# Editing a minibinder against an ABC transporter ATPase component

The target, an ABC transporter ATPase component from Enterobacterales: MAPSWKWLTLTSTRAELDPERTVMDNLAEGKQEVMVNGRSRHVLGYLQDFLFHPKRAMTPVKALSGGERNRLLLAKIIP

The starting 83-residue binder: SPPSPATLRFLRNLLIERKEDLKRVVKELEAKGSSKDLIRMGKELISDIDEVLNAPFPPKVKQRKMIRLDDKIFNFGDLVAQQ

Structure prediction before any mutation:
């Protein structure tokens, strides 16, 4: 009855990840840039701010640890 | 490149929320008579949040510390859930 309170809170944000697509593709949907707070940012640079090395950005989400998925969700929900 | 002020503000608000979550969890653990080590871990994370938010770091360093701390909080949450 007592699942991780932090895990449940993050999943309730309605951000979903496609486990078969890479970290980068989940965030940028095939583009090279993402919009963050009204500014265009290169996707790999943005992911490095969340501790994703470029090689890691090419990893399918299904291969990530729980903590890595949490960081990717954070990167996705920052407006 | 350095993070935007909005990004740092978002992470600050997240950690403030995490601090309140941790206080609630620690109180529940104490009421149940849970492991003293687990309770101490939660209290240390609460203190760590205060340190990161209040210390004067360059913006990029501050972002990195906040993200790493949120990882530690996530792992603590998993540990609590396993109990």
């Amino acid at each position: 009855m007592a699942p991780s309170w932090k895990w449940l809170t993050l999943t309730s944000t309605r951000a979903e990840l496609d486990p078969e697509r890479t970290v980068m593709d989940n965030l940028a949907e095939g583009k090279q840039e993402v919009m963050v707070n009204g500014r265009s940012r290169h996707v790999l640079g943005y992911l490095q701010d969340f501790l994703f090395h470029p090689k890691r950005a090419m990893t399918p989400v299904k291969a990530l640890s729980g903590g890595e998925r949490n960081r990717l969700l954070l990167a996705k929900i920052i407006p | 490149s350095p993070p935007s002020p909005a990004t740092l503000r978002f992470l600050r608000n997240l950690l403030i929320e995490r601090k309140e979550d941790l206080k609630r969890v620690v109180k529940e653990l104490e009421a149940k008579g849970s492991s003293k080590d687990l309770i101490r871990m939660g209290k240390e994370l609460i203190s760590d949040i205060d340190e990161v938010l209040n210390a004067p770091f360059p913006p990029k360093v501050k972002q990195r510390k906040m993200i790493r701390l949120d990882d530690k909080i996530f792992n603590f949450g998993d540990l609590v859930a396993q109990q």

Every structure and effect on binding described here comes from computation, not experiment.

## Step 1: Arg64→Ala, Asp71→Ser, Phe76→Tyr, Asp78→Leu

In binder helix 3, Asp71 forms a salt bridge with target Arg71, while Arg64, Phe76 and Asp78 graze target Leu51, Trp5 and Ser4, respectively. Predicted affinity is diminished versus the parent (the best design so far), which stays.

The binder shifts, Ala64 and Tyr76 lose contact, and Ser71 and Leu78 only brush the target. The contacts gained elsewhere may not repay the lost salt bridge.

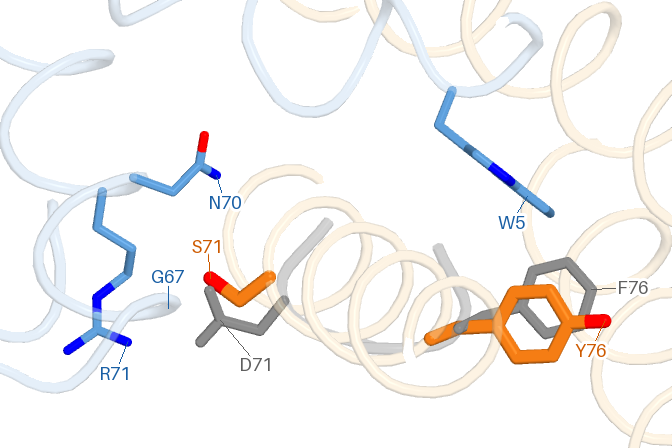
Asp71→Ser and Phe76→Tyr, old side chains gray and new ones orange, with target Trp5, Gly67, Asn70 and Arg71 in blue. Each close-up shows one of several predicted models, with close polar atoms joined by dashes; the description keeps to bonds found in a majority of the models.

## Step 2: Phe74→Gly, Asn75→Asp, Gly77→Ala

Also in helix 3, Phe74 rests against target Trp7, Gly66, Gly67 and Asn70. Gly77 skims target Ser4 and Trp5, and Asn75 has no lasting partner. Following these edits, predicted binding is greatly reduced.

No reliable placement emerges. Removing the ring may leave a gap that this variant cannot close.

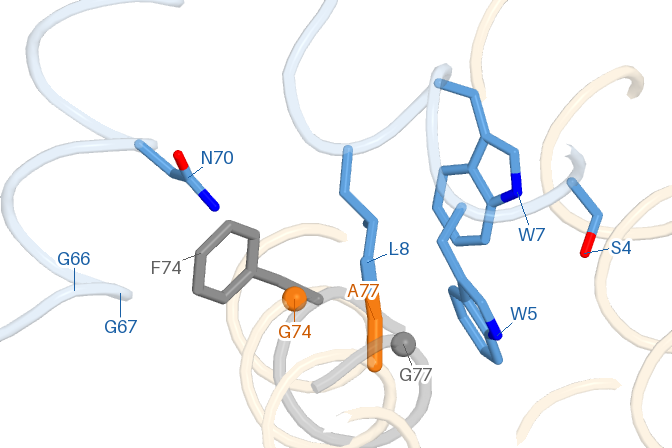
Phe74→Gly and Gly77→Ala with target Trp5, Trp7, Gly66 and Asn70.

## Step 3: Lys60→Val, Arg64→Lys, Ile73→Val, Phe76→Met

Binder Lys60, in helix 3, pairs with target Asp49, and Ile73 leans on target Trp5. Arg64 and Phe76 make only light contact. Carrying these edits, the modelled complex appears far less stable than the parent's.

Its arrangement is uncertain. Valine cannot form a salt bridge and offers less surface than isoleucine, so either replacement could contribute.

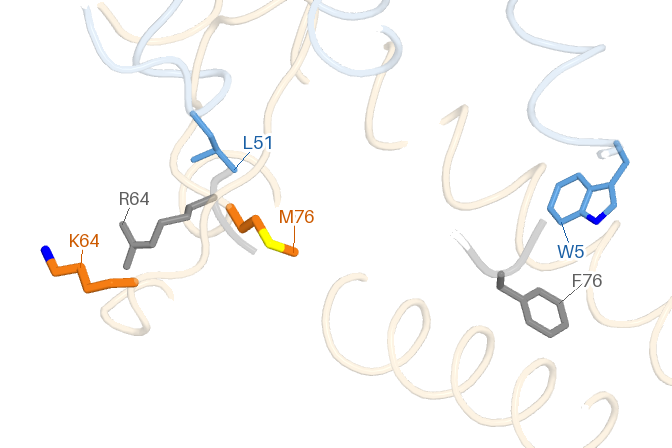
Phe76→Met and Arg64→Lys, laid onto the parent's pose, with target Trp5 and Leu51.

## Step 4: Ser1→Ala, Ile67→Val, Phe76→Gln, Ala81→Pro

The binder's terminal Ser1 hydrogen-bonds to target Arg41. In helix 3, Ile67 nestles against target Phe50, Leu51 and Arg71, while Phe76 and Ala81 brush the target's N-terminal end. Predicted affinity falls far below the parent's.

The variant finds no dependable position. A lost hydroxyl, a smaller hydrophobic side chain and a helix-breaking proline are all plausible costs.

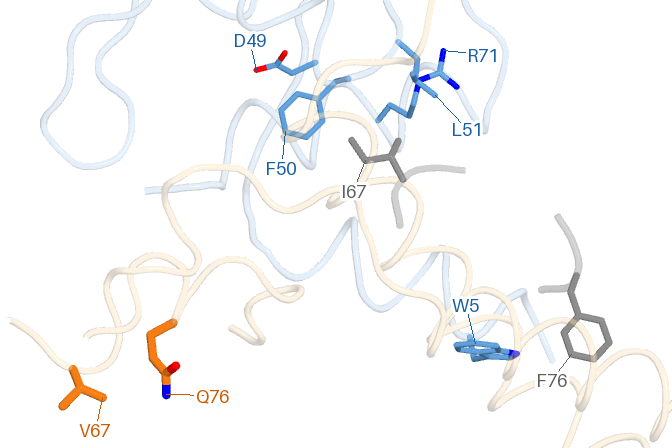
Ile67→Val and Phe76→Gln, laid onto the parent's pose, with target Trp5, Phe50, Leu51 and Arg71.

## Step 5: Asp21→Gln, Asp70→Ala, Asp71→Glu, Phe76→Gln

Binder Asp21, in helix 1, lies against target Trp5, which Phe76 also grazes. In helix 3, Asp70 hydrogen-bonds to target Asn70 and Asp71 pairs with target Arg71. Following these edits, computed binding is much weaker.

No convincing complex forms, perhaps because two neighboring polar contacts are disturbed at once.

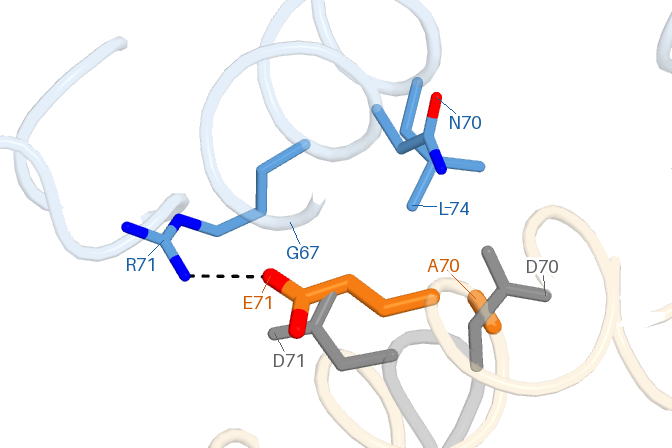
Asp71→Glu and Asp70→Ala with target Gly67, Asn70, Arg71 and Leu74.

## Step 6: Ala6→Leu, Arg64→Val, Phe74→Asn

Binder Ala6, in helix 1, skims target Asn37, Arg64 skims target Leu51, and Phe74 covers the target's Gly66–Gly67 patch. With these edits, the modelled complex appears less stable than the parent's.

Binder Leu6 meets target Asn37 and Ile78, Val64 meets target Leu51, and Asn74 hydrogen-bonds to target Asn70. These gains apparently fail to offset losing the ring's packing and binder Leu14's contact with target Leu74.

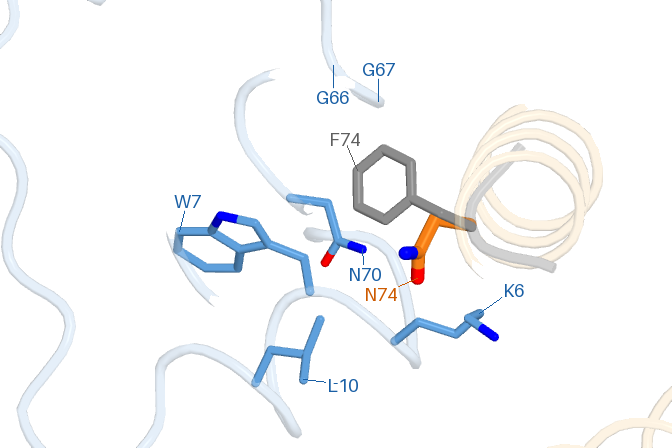
Phe74→Asn with target Trp7, Gly66, Gly67 and Asn70.

## Step 7: Arg68→Glu, Phe74→Gly, Asn75→Asp, Gly77→Ala

This step repeats the edits of step 2 and also replaces Arg68, which lies in helix 3 against target Leu51. Predicted affinity is sharply diminished versus the parent.

Again the binder cannot be placed with confidence, so reversing the charge at position 68 does not rescue that combination.

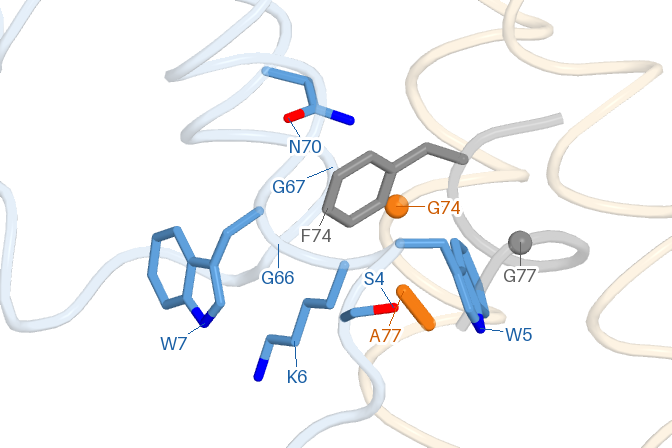
Phe74→Gly and Gly77→Ala with target Trp5, Trp7, Gly67 and Asn70.

## Step 8: Ile67→Met, Gly77→Ser, Ala81→Leu

Binder Ile67 contacts target Phe50, Leu51 and Arg71, while Gly77 and Ala81 brush the target's N-terminal residues. Following these edits, predicted binding drops steeply.

No trustworthy pose remains. Flexible methionine may fit less snugly than branched isoleucine, though the other edits could also matter.

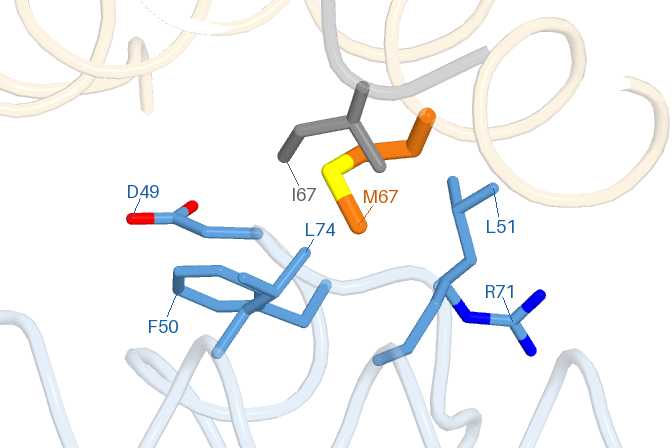
Ile67→Met with target Phe50, Leu51 and Arg71.

## Step 9: Phe10→His, Asp21→Tyr, Gln63→Tyr, Phe74→Met

In helix 1, Phe10 lies against target Ile77 and Ile78, and Asp21 against target Trp5. In helix 3, Gln63 grazes target Asp49 and Phe50, and Phe74 covers the glycine patch. The resulting complex is predicted to be far less stable than the parent's.

Its geometry is unresolved. One suspect is polar histidine facing two isoleucines.

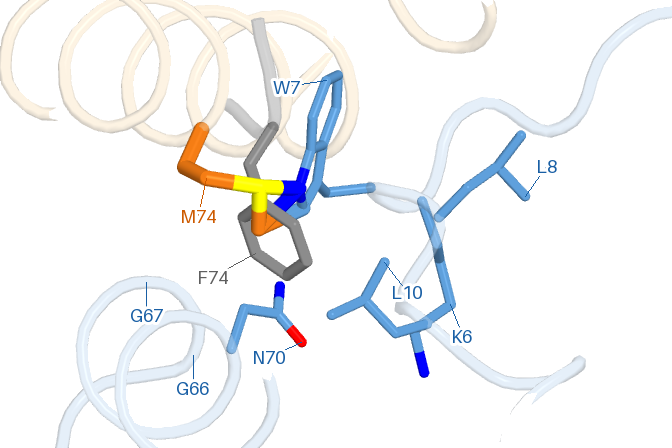
Phe74→Met with target Trp7, Gly66, Gly67 and Asn70.

## Step 10: Thr7→Asn, Arg18→Tyr, Lys72→Tyr, Phe74→Trp

In helix 1, Thr7 brushes target Val36, Asn37 and Ile78, and Arg18 lies along target Lys6. In helix 3, Lys72 has no steady partner and Phe74 sits on the glycine patch. Computed affinity is greatly diminished versus the parent.

No credible pose results. Three bulky new rings, especially tryptophan, may crowd the interface.

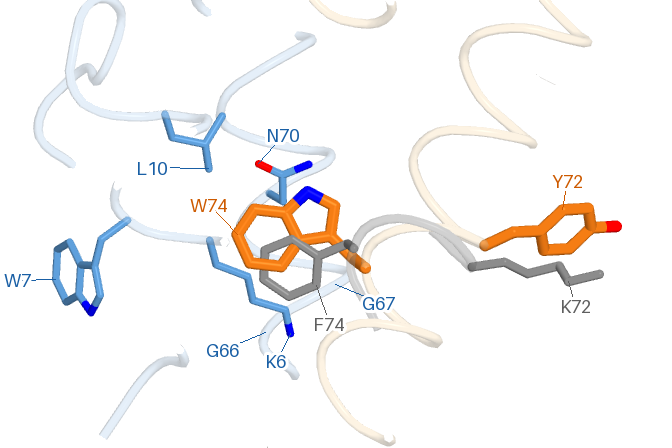
Phe74→Trp and Lys72→Tyr with target Trp7, Gly66, Gly67 and Asn70.

## Step 11: Ile73→Asp, Phe74→His, Asn75→Asp

Binder Ile73 and Phe74 touch target Trp5 and Trp7, respectively, while Asn75 is free. Following these edits, predicted binding is reduced.

The binder docks differently, with none of the new residues in steady contact. This polar stretch probably suits the target's tryptophans poorly. The starting design remains the parent.

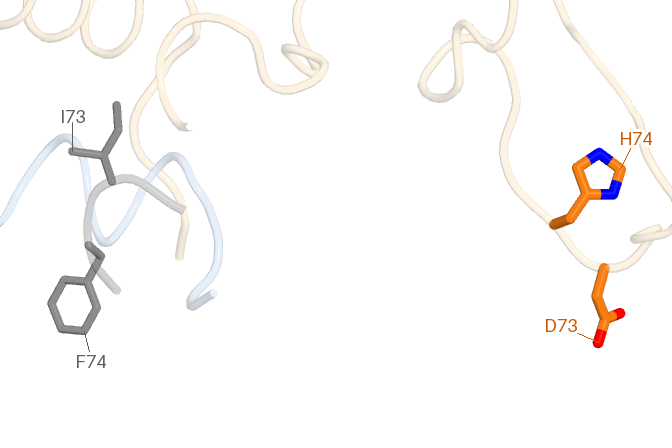
Phe74→His and Ile73→Asp, with the old binder laid onto the new pose and no target residue near enough to draw.

## Step 12: Arg18→Lys, Ser34→Ala, Asp71→Ser, Phe74→Gly

Binder Arg18 touches target Lys6, Asp71 pairs with target Arg71, and Phe74 covers the glycine patch. Ser34, in a loop, makes no lasting contact. Carrying these edits, the modelled complex appears more stable, and this variant becomes the parent.

The pose shifts. Binder Lys18 hydrogen-bonds to the backbone of target Leu8, and Ser71 to target Arg71 and the Gly67 backbone. Binder Leu11 takes over from Leu14 against target Leu74, and Leu22 meets target Leu8.

Ser71 and Gly74 each appeared in weaker variants before. Together, their small size may let helix 3 settle closer to the target's backbone, though no edit is isolated here.

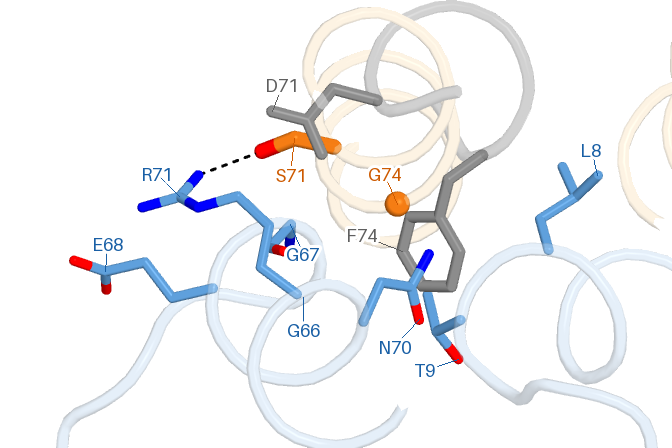
Phe74→Gly and Asp71→Ser with target Gly66, Gly67, Asn70 and Arg71.

## Step 13: Arg68→Glu, Asn75→Asp, Gly77→Ala

In the new parent, Arg68 lies against target Leu51, Asn75 hydrogen-bonds to target Ser65 and the Gly67 backbone, and Gly77 skims target Trp5, Leu8 and Thr9. Predicted affinity improves, and the edits are carried forward.

Binder Asp75 keeps both bonds, while Glu68 and Ala77 make little or no contact, so the contacts do not explain the gain. Aspartate may accept those bonds more strongly, and alanine may steady the helix. The same edits accompanied Gly74 in step 7, which shows how much the background matters.

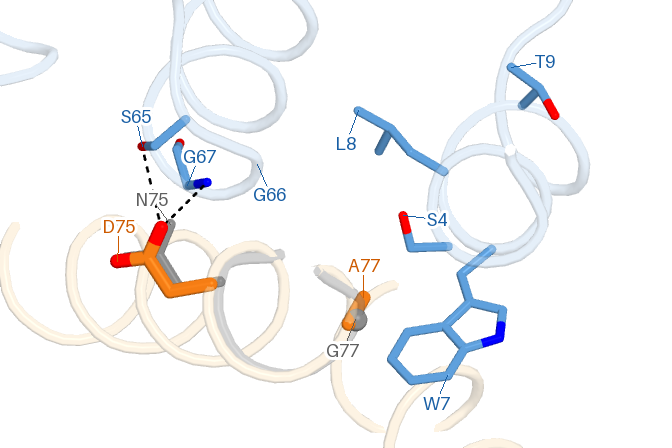
Asn75→Asp and Gly77→Ala with target Leu8, Ser65, Gly66 and Gly67.

## Step 14: Lys60→Glu, Asp70→Glu, Phe76→Asn

Binder Lys60 pairs with target Asp49. Asp70 touches target Asn70 and Leu74, with a backbone hydrogen bond to the former, and Phe76 has no steady partner. Following these edits, predicted binding is reduced, and the parent stays.

Binder Glu70 keeps the backbone bond and Asn76 grazes target Leu8, but Glu60 loses contact. An acid facing target Asp49 may cost more than helix 1 gains from new polar contacts.

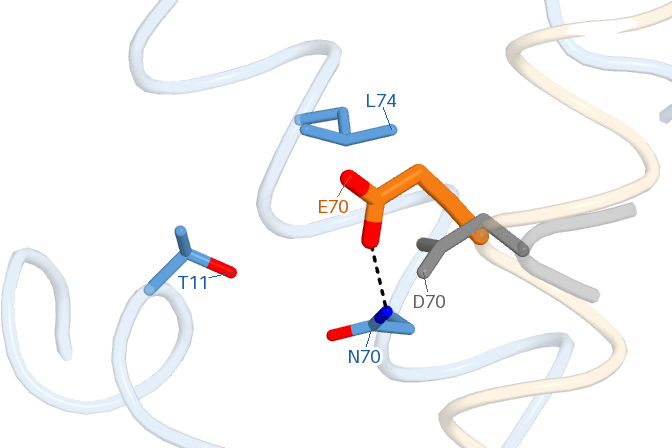
Asp70→Glu with target Thr11, Asn70 and Leu74.

## Step 15: Asp21→Asn, Lys32→Ala, Gln63→His, Asp70→Met

Binder Asp21 now rests on target Trp7, and Asp70 on target Asn70 and Leu74. Lys32, in helix 1, and Gln63 have no steady partners. With these edits, the modelled complex appears more stable, giving a new parent.

Binder Met70 lies against target Leu10 and Leu74 and keeps the backbone bond. Asn21 and Lys18 both hydrogen-bond to the backbone of target Trp7, His63 meets target Asp49, and Ala32 stays free. A hydrophobic chain probably suits two leucines better than a charge, and asparagine adds a hydrogen-bond donor.

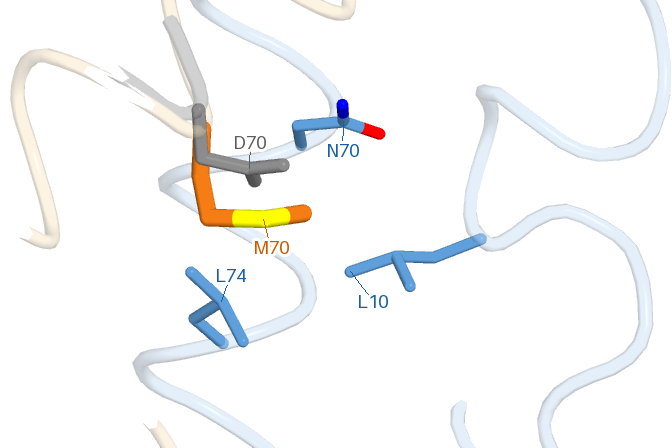
Asp70→Met with target Leu10, Asn70 and Leu74.

## Step 16: Lys18→Thr, Ile67→Leu, Asp78→Glu

Binder Lys18 bonds to the target's Trp7 backbone and touches its Leu8. Ile67 contacts target Phe50, Leu51 and Arg71, and Asp78 bonds to the target's Gly66 backbone. Predicted affinity falls far below that of the parent, which is kept.

Binder Glu78 keeps its bond, but Leu67 retains only target Phe50, and both Thr18 and Asn21 lack the Trp7 bonds. Threonine is probably too short, and leucine may branch in the wrong place.

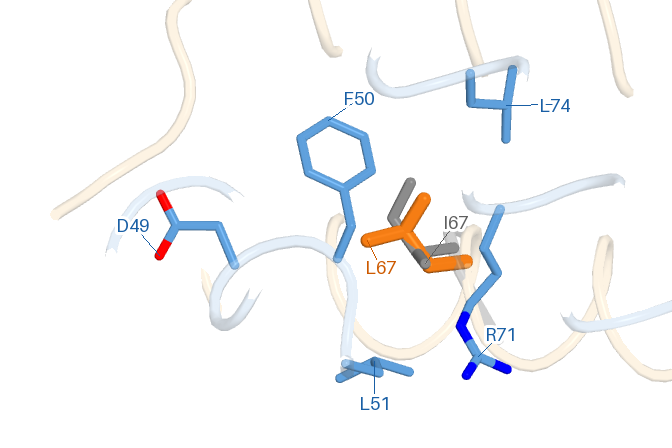
Ile67→Leu with target Phe50, Leu51 and Arg71.

## Step 17: Lys18→Met, Asn21→Leu, Arg64→Met, Gly74→Leu

Binder Lys18 and Asn21 hold the target's Trp7 backbone, Arg64 grazes target Leu51, and Gly74 skims the glycine patch. Following these edits, predicted binding is greatly reduced, and the parent stays.

The binder adopts another pose. Its Leu21 meets target Lys6 and Trp7, its Leu74 meets target Leu10, Asn70 and Leu74, and the methionines contribute little contact. Hydrophobic side chains cannot replace the hydrogen bonds, and bulk at position 74 may prevent the close fit.

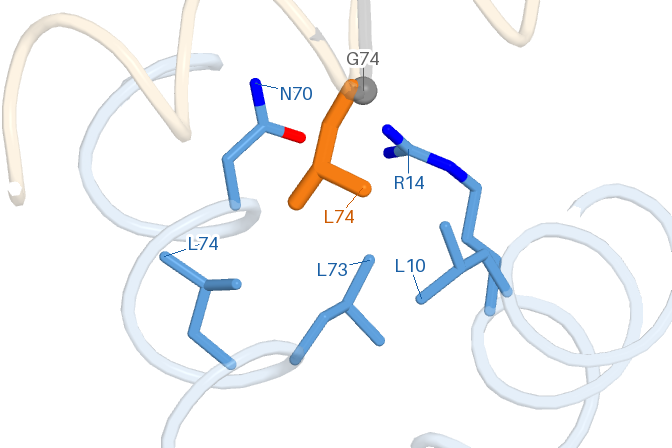
Gly74→Leu, with the old binder laid onto the new pose, and target Leu10, Asn70 and Leu74.

## What the target wants

The best design combines steps 12, 13 and 15. It has a confidently modelled interface and is predicted to bind far better than the start.

Its sequence: SPPSPATLRFLRNLLIEKKENLKRVVKELEAAGASKDLIRMGKELISDIDEVLNAPFPPKVKHRKMIELMSKIGDFADLVAQQ

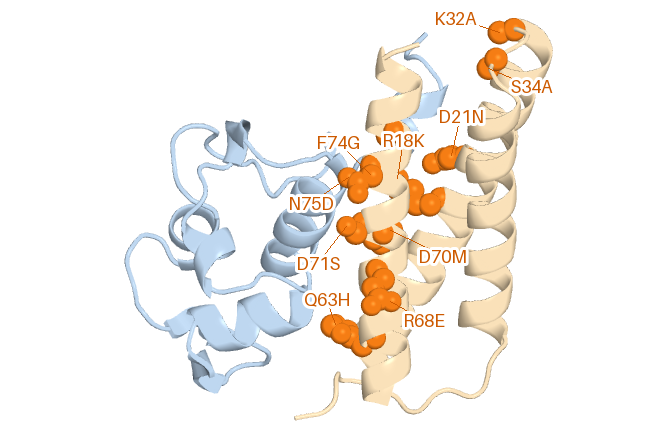
The final complex, target pale blue and binder pale orange, with side chains that differ from the start as orange spheres.

The predictions favor hydrophobic side chains at binder positions 10, 11, 14 and 70, covering target Leu10, Leu74, Ile77 and Ile78, and at 22, 25, 73 and 76, around target Leu8. They favor isoleucine at 67, against target Phe50 and Leu51, since every variant replacing it fares far worse.

Exposed target backbone appears to want polar partners: binder Lys18 and Asn21 for target Trp7, and binder Asp75 and Asp78 for the target's Ser65–Gly67 stretch. Beside that stretch, the models favor small residues together, binder Ser71 and Gly74.

They disfavor bulk at binder position 74 in this pose, short or hydrophobic replacements at 18, and an acid facing target Asp49. Because the edits come in groups, these preferences are inferences that may hold only in combination.